Our target is bacterial chloramphenicol acetyltransferase: MGFSSVGRNVMIHETANIVGAHRISLGDNVRIDEFVTIKASSLIAIGSYIHIAGSSYLAATESLKLSDFVGLSHGVKIFCGSDDYSGQTLTNPTVPSAYRSVKQAPVLIGRHVIIGAGSVILPGVEIAEGCAIGALSLVVQSLEPWGIYGGVPVRRLKDRKRDLLVLEGRLRAELA

Our starting nanobody, numbered sequentially like the target, is: EVQLVESGGGLVQAGGSLRLSCVASGITFGDFGTAWYRQPPGNERDWVATIGFSGIRYADSVKGRFTVSRDNAKNTLYLQMNSLEPEDTATYYCWDLWGEIWGQGTLVTVSS

In silico complex, binder last:
């Protein structure tokens, strides 16, 4: 694969399409399922205890971070770039770049974030630690930690419990 | 290599003010995001504020009393804490979102 670094217990399905592996770092205990596409035109840092479920699409035209214990459910889309939808410029990659204005901005996904199936994450979004994102959600702005969010566009629905932090502590103590 | 060092903690009377600093090395603030967290004695770390790519955000418990700022020349983040309450007693940590690096923390004690 030619990753910039890779930890232990990394399992990548043979149908996954990974482009720019030399810009991708992987921690320990990472599972990348069938028909996942990862395009690293910029740096992608993937932590430990990561699941990227089937058919998810990660396009890193700017830096992308998946922190420890992140889960992406089936068909999650993460974009670090977007055309200008205002009508001020022409769009799409078949048009010469002199006529386009593409917004490019990093995406940072915090520890213990879980993102429901089919959800879409837009450029420049910071999803803070502990957020849970419902299925088929559109994340257009950064999210405060430990919330349950959902909708198009997302809004905070309620607080997420933090009991899982106790279990994380037990896991890390066993590994030490 | 990213290293974050917090300072400025101490003992302060309720209603008082403190300014915390977080000095970074191995990273330039403003590239990604940095957050302030605090850990009250015997409790979990709680989020306080984030200065990130898409702006500055504060926890409800500190809005209007705390202000985050940055000095690029010194590669330093600040947390200005005003109208301090005993409930603000905690060890305060700087957190780098990209590198997932914690500082060592600086203790703030607010006496009644």
């Amino acid at each position: 694969m030619g990753f910039s670094s890779v930890g232990r217990n990394v399992m990548i399905h043979e149908t996954a399409n990974i482009v720019g592996a030399h810009r991708i770092s992987l921690g320990d205990n990472v599972r990348i399922d069938e028909f996942v596409t990862i395009k690293a035109s910029s740096l992608i840092a993937i932590g430990s205890y990561i699941h990227i479920a089937g058919s998810s699409y990660l396009a890193a035209t700017e830096s992308l971070k998946l922190s420890d214990f992140v889960g992406l459910s089936h068909g999650v889309k993460i974009f670090c770039g977007s055309d200008d939808y205002s009508g001020q410029t022409l769009t799409n990659p078949t048009v010469p770049s002199a006529y386009r204005s593409v917004k490019q901005a990093p995406v940072l996904i915090g520890r213990h974030v879980i993102i429901g199936a089919g959800s879409v994450i837009l450029p420049g979004v910071e999803i803070a630690e502990g957020c849970a994102i419902g299925a088929l959600s559109l994340v257009v702005q950064s999210l405060e930690p430990w919330g349950i969010y959902g909708g198009v566009p997302v809004r905070r629905l309620k607080d997420r419990k933090r009991d899982l932090l106790v279990l994380e502590g037990r896991l890390r103590a066993e590994l030490a | 290599e990213v290293q974050l060092v917090e300072s400025g903690g101490g003992l302060v009377q309720a209603g008082g003010s403190l300014r915390l600093s977080c000095v970074a090395s191995g990273i330039t603030f403003g590239d990604f995001g940095t957050a302030w967290y605090r850990q009250p004695p015997g409790n979990e770390r709680d989020w306080v504020a984030t200065i990130g790519f898409s702006g500055i955000r504060y926890a409800d418990s500190v809005k209007g009393r705390f202000t985050v700022s940055r000095d690029n020349a010194k590669n330093t983040l600040y947390l200005q804490m005003n109208s301090l309450e005993p409930e603000d007693t905690a060890t305060y940590y700087c957190w780098d979102l990209w590198g997932e690096i914690w500082g060592q923390g600086t203790l703030v004690t607010v006496s009644s």

Every structure and every change in binding here is a computer prediction, not a laboratory observation.

## Variant 1: F53N+E100S

We begin with two replacements. The binder's F53, in CDR2, rests against target P106 and G124 and makes a backbone hydrogen bond to E126. Its E100, in CDR3, lies against target K65 and hydrogen-bonds to S67.

Predicted affinity is much lower, and no reliable complex emerges. Losing the ring, the charge or both could be responsible. The starting design remains our incumbent, the best so far and the basis for the next variant.

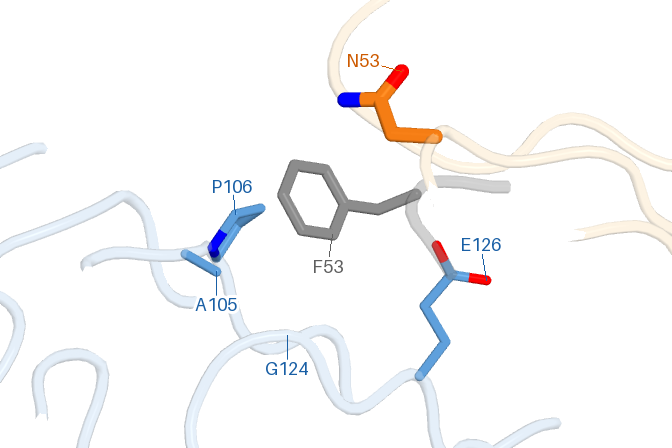
F53N overlaid on the earlier pose, with the old side chain gray, the new one orange, and target A105, P106, G124 and E126 blue. In every panel, a dashed line is a polar contact in that particular model; the description keeps to bonds found in a majority of the models.

## Variant 2: T50N

The binder's T50, in CDR2, only grazes target E126. With asparagine here, predicted affinity is far lower and the nanobody's placement becomes uncertain. So faint a contact hardly explains that; perhaps threonine supports the binder's own shape. We keep it.

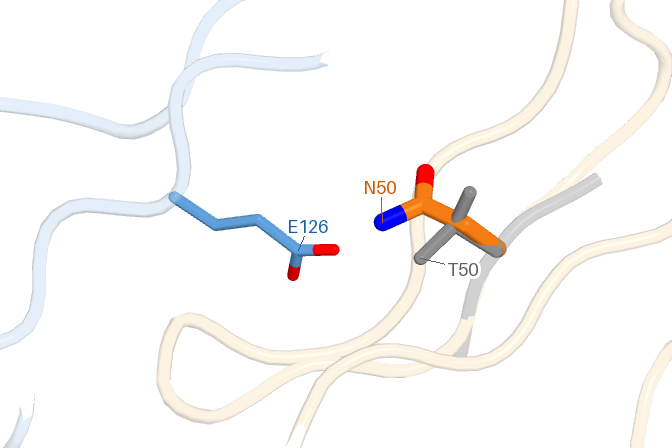
T50N beside target E126.

## Variant 3: F32Y+G99N

In CDR1, F32 sits against target S63 and P106, while G99, in CDR3, has no lasting contact with the target.

Predicted affinity is higher, and both replacements enter the incumbent. Y32 stays against target S63 and now hydrogen-bonds to it; N99 still finds no steady partner. The added hydroxyl is a tempting explanation, but we cannot separate the two changes.

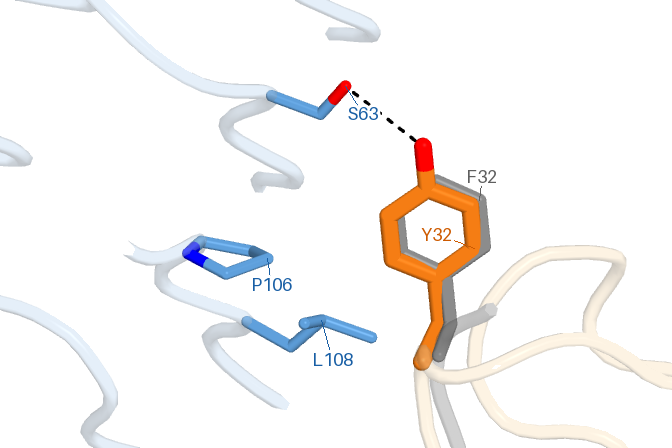
F32Y with target S63, P106 and L108.

## Variant 4: F53Y

Now we add a hydroxyl to the binder's F53, which currently touches target P106, L108, G124 and E126, with a backbone hydrogen bond to the last.

This gives higher predicted affinity, so Y53 carries forward. It lies against target A105, P106 and G124. Tyrosine probably preserves a flat face for the proline while offering a polar tip to the surrounding loop.

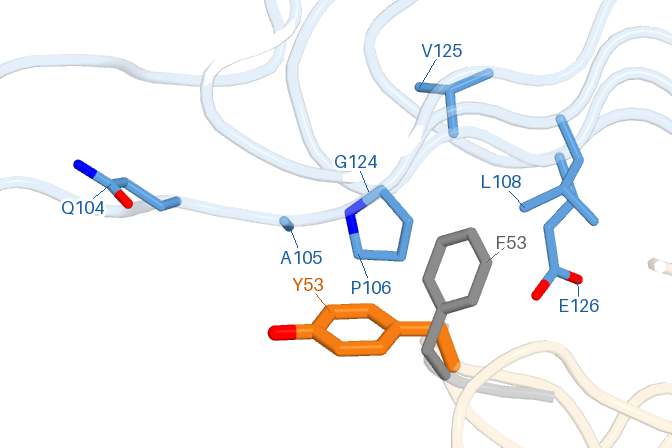
F53Y among target residues including Q104, A105, P106 and G124.

## Variant 5: Y32S

The binder's Y32 hydrogen-bonds to target S63 and leans on both S63 and P106. Serine keeps a hydroxyl and removes the ring.

The result is much lower predicted affinity, and Y32 stays. S32 merely brushes target E126. In CDR3, W98 gains contact with target L108, but L97 loses target E126 and E100 approaches the similarly charged target D68. Serine seems too short to cover the surface that either aromatic residue reaches.

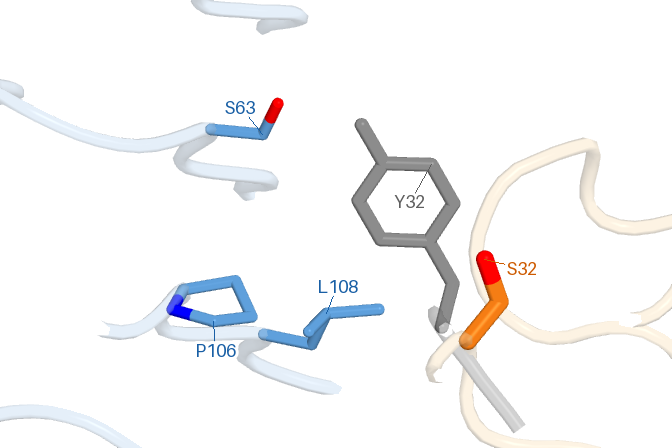
Y32S with target S63, P106 and L108.

## Variant 6: R57K

In CDR2, R57 forms a salt bridge with target E126 and touches S142. What happens with lysine, the other long, positive side chain?

Predicted affinity is far lower, so arginine remains. K57 still meets target S142, but the salt bridge is gone. Charge alone appears insufficient; the reach and shape of arginine's guanidinium group may matter.

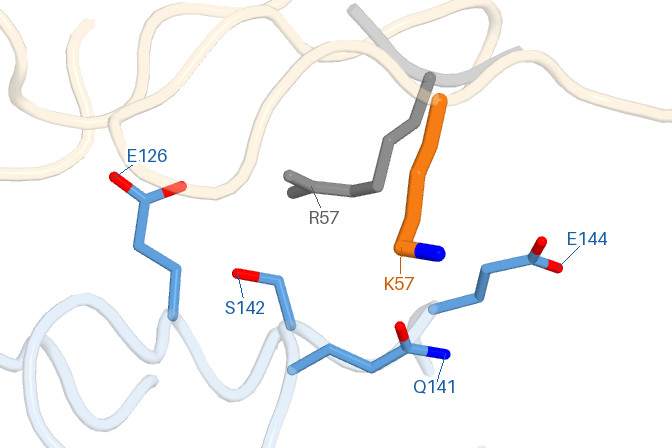
R57K near target E126, Q141, S142 and E144.

## Variant 7: L97G

L97, in CDR3, nestles against target L108 and E126. Glycine removes that side chain entirely.

Predicted affinity is lower, and the incumbent stands. G97 only skims target K65 and L108. Binder G33 and Y53 gain hydrogen bonds to target E126 and Q104, respectively, while binder E100 nears the negative target D68. The new bonds apparently cannot make up for the missing hydrophobic contact.

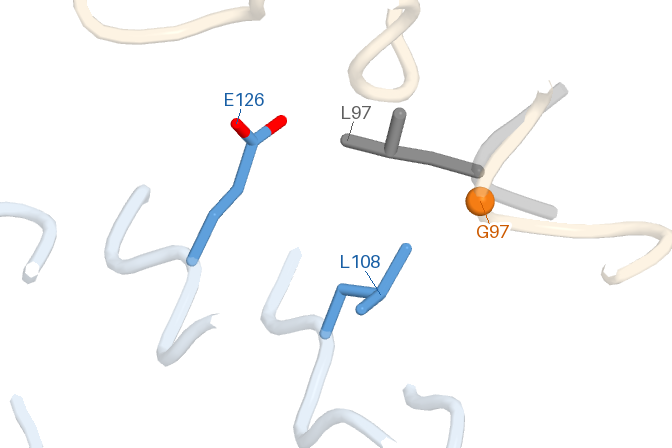
L97G beside target L108 and E126.

## Variant 8: R57L

We return to the binder's R57, with its salt bridge to target E126 and contact with S142, and put in nonpolar leucine.

This variant has lower predicted affinity and is set aside. L57 touches target S142 and L143 but cannot form the salt bridge, and framework residues R45 and D46 lose their bonds to target R162. The penalty is smaller than with lysine, possibly because the new hydrophobic contact partly compensates.

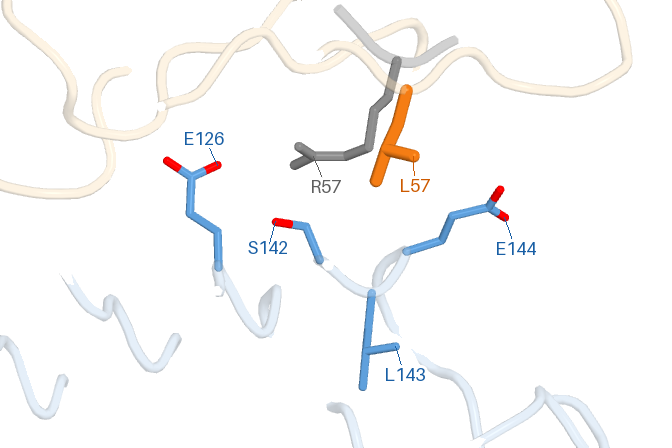
R57L near target E126, S142, L143 and E144.

## Variant 9: R57N+E100K

Here two charged binder residues change together. R57 pairs with target E126, while E100 forms a salt bridge with target K65 and a hydrogen bond with S67.

Predicted affinity comes out much lower, with no dependable binding arrangement, and neither replacement survives. Asparagine removes one charge pair and lysine may turn the other into a repulsion, though their shares of the loss are unknown.

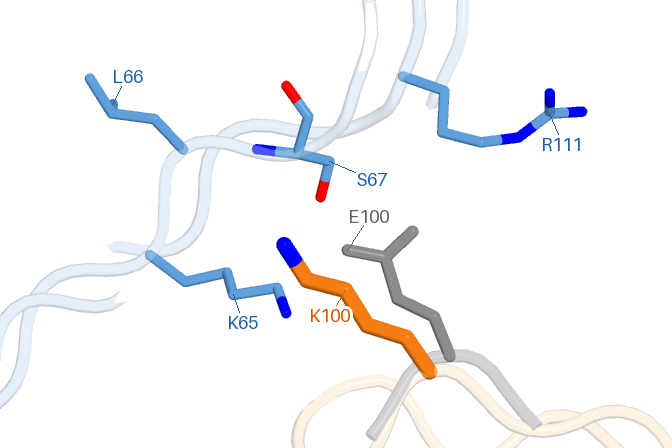
E100K overlaid on the earlier pose, with target K65, L66, S67 and R111.

## Variant 10: W98V

W98, in CDR3, spans target A45, S63, L64 and K65, and makes a backbone hydrogen bond to K65. Valine is also hydrophobic, but small and branched.

Predicted affinity is far lower, and the binder cannot be placed with confidence. Valine probably leaves much of the indole ring's space empty. We retain tryptophan.

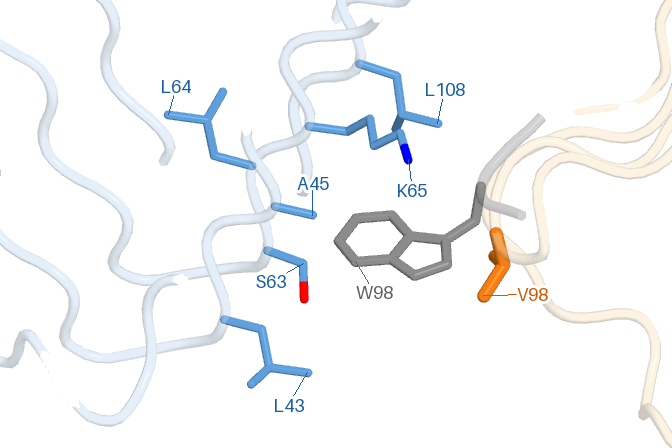
W98V overlaid on the earlier pose, with target L43, A45, S63, L64, K65 and L108.

## Variant 11: E100P

Next, proline replaces the binder's E100, the partner of target K65 and S67.

We get much lower predicted affinity and no convincing complex, so glutamate stays. Proline's side chain can supply neither the salt bridge nor the hydrogen bond, and its ring may also force CDR3 into a different shape.

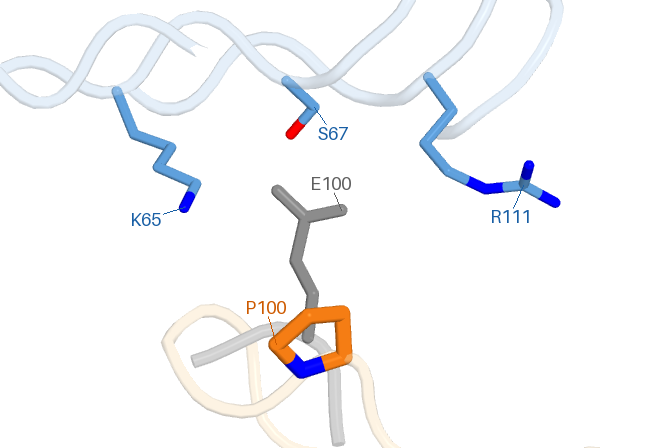
E100P overlaid on the earlier pose, with target K65, S67 and R111.

## Variant 12: S54T

S54, in CDR2, hydrogen-bonds to target S142. Threonine adds a methyl group.

Predicted affinity is far lower, leaving the incumbent in place. T54 keeps the hydrogen bond and touches target G124, yet the nanobody shifts on the target. Those contacts do not explain the loss, though branching so near the backbone might strain the loop.

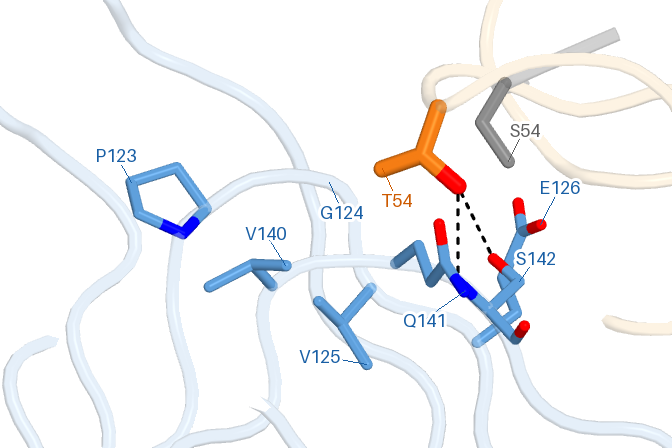
S54T among target residues including G124, V125, Q141 and S142.

## Variant 13: S54L

At the same binder position, leucine exchanges the hydroxyl that bonds to target S142 for a longer, nonpolar side chain.

Predicted affinity is higher, and L54 joins the incumbent. It settles against target G124, V125 and Q141, while binder W98 gains contact with target L108. Burying this surface seems worth more than the hydrogen bond, and leucine, which branches farther out than threonine, may fit more easily.

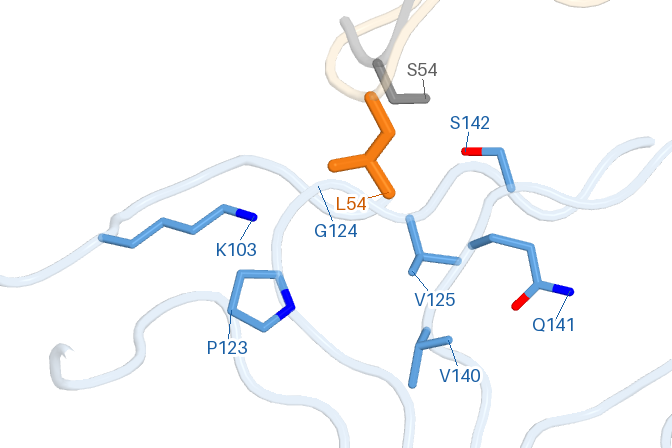
S54L among target residues including G124, V125, Q141 and S142.

## Variant 14: W98I

The binder's W98 now covers target A45, S63, L64, K65 and L108, still with its backbone bond to K65. We try isoleucine, one carbon larger than valine.

Much lower predicted affinity follows, with no trustworthy docking, so W98 remains. Hydrophobicity alone does not appear to substitute for a broad, flat ring.

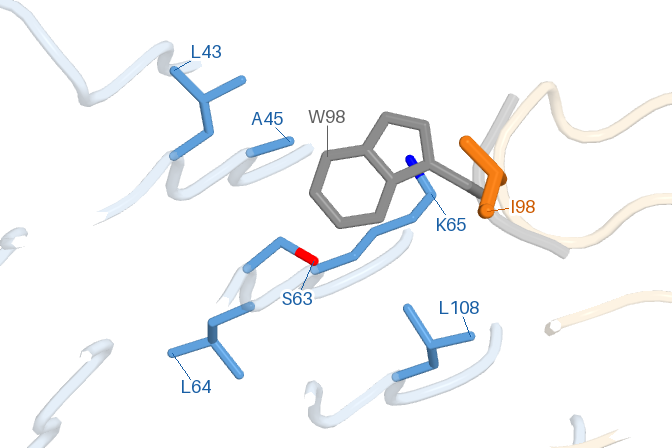
W98I with target L43, A45, S63, L64, K65 and L108.

## Variant 15: G30R

G30, in CDR1, makes no consistent contact with the target. Arginine puts a long, charged side chain there.

With higher predicted affinity, this becomes the incumbent. R30 hydrogen-bonds to target S63, which binder Y32 lets go, and binder Y53 loses a backbone bond to target E126. Meanwhile binder E44, W95 and L97 gain contacts with target R162, R111 and K65, respectively. The benefit may come from this wider adjustment as much as from arginine's own bond.

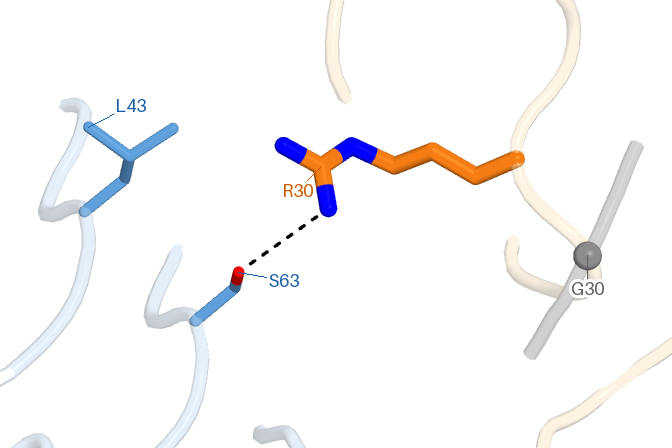
G30R near target L43 and S63.

## Variant 16: L97V

The binder's L97 now touches target K65, L108, G110 and E126. Valine shortens it by a carbon.

Predicted affinity is essentially unchanged, and we stay with leucine. V97 reaches only target L108. Binder R30 loses its bond to target S63, and binder W98 loses target L43, but binder R57 recovers a salt bridge to target E126 that the incumbent lacks. These changes may offset one another. Set beside glycine, valine suggests that some nonpolar bulk against target L108 is what counts.

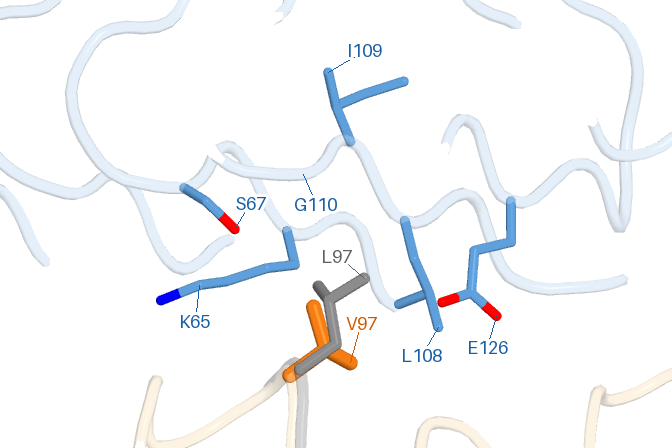
L97V among target residues including K65, L108, G110 and E126.

## Variant 17: W98Y

In the incumbent, W98 spreads across target L43, A45, S63, L64, K65 and L108, with its backbone bond to K65. Tyrosine offers a different aromatic ring.

Predicted affinity is much lower, and tryptophan stays. Y98 touches only target K65 and L108, without the backbone bond. Binder Y53, W95 and L97 also lose their links to target Q104, R111 and K65, respectively. The smaller ring seems to loosen the interface well beyond its own site.

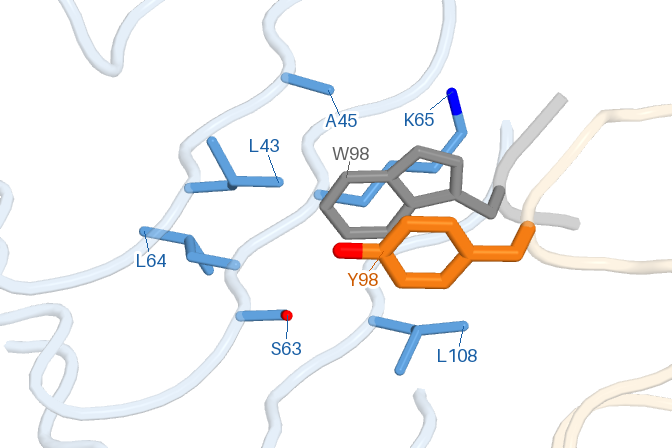
W98Y with target L43, A45, S63, L64, K65 and L108.

## Variant 18: W98E

Glutamate now replaces that same binder W98, putting a negative charge where the ring meets target K65 and neighbors such as L43, A45 and L108.

Predicted affinity is far lower, no credible complex forms, and the incumbent holds. Any attraction to the lysine is probably outweighed by losing the ring and placing a charge against a largely nonpolar patch.

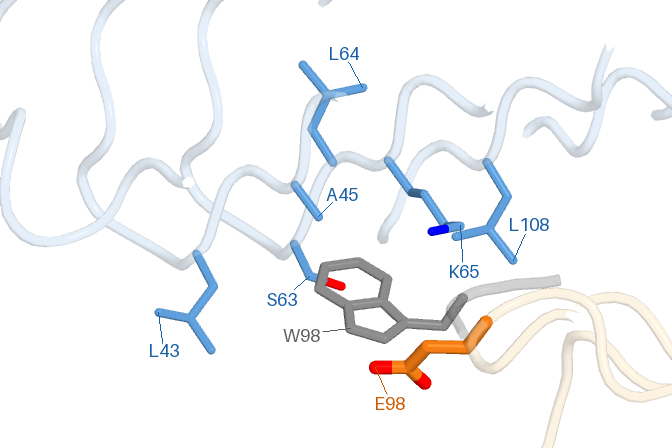
W98E with target L43, A45, S63, L64, K65 and L108.

## What the predictions favor

The best design is variant 15, carrying G30R+F32Y+F53Y+S54L+G99N, and its predicted affinity is much higher than the starting nanobody's. Its interface is modelled with confidence.

Here is its sequence: EVQLVESGGGLVQAGGSLRLSCVASGITFRDYGTAWYRQPPGNERDWVATIGYLGIRYADSVKGRFTVSRDNAKNTLYLQMNSLEPEDTATYYCWDLWNEIWGQGTLVTVSS

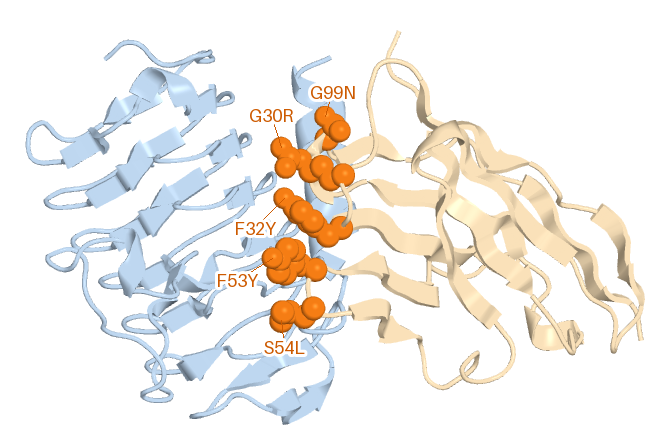
The final complex, with the target pale blue, the binder pale orange, and side chains that differ from the start as orange spheres.

So what does this target want? Above all, the predictions favor tryptophan at binder position 98, covering the patch around target L43, A45, L64 and L108. Beside it, position 97 can be leucine or valine. Position 100 does best as glutamate, which in the final design forms salt bridges with target K65 and R111, despite the nearby target D68.

In CDR2, they favor tyrosine at 53, against target A105 and P106 and bonded to the backbone of Q104, and leucine at 54, against target G124. Threonine is preferred at 50 and arginine at 57, although the latter's salt bridge comes and goes. In CDR1, arginine at 30 reaches target S63, while an aromatic ring at 32 covers target P106 and L108. The framework takes part too, with E44 and R45 holding target R162, and W47 resting on target E144 and P145.

The predictions argue against shrinking or charging binder position 98, stripping the bulk from 32 or 97, and putting proline at 100. They also warn against trusting a replacement because it looks conservative: R57K, S54T and W98Y all give much lower predicted affinity.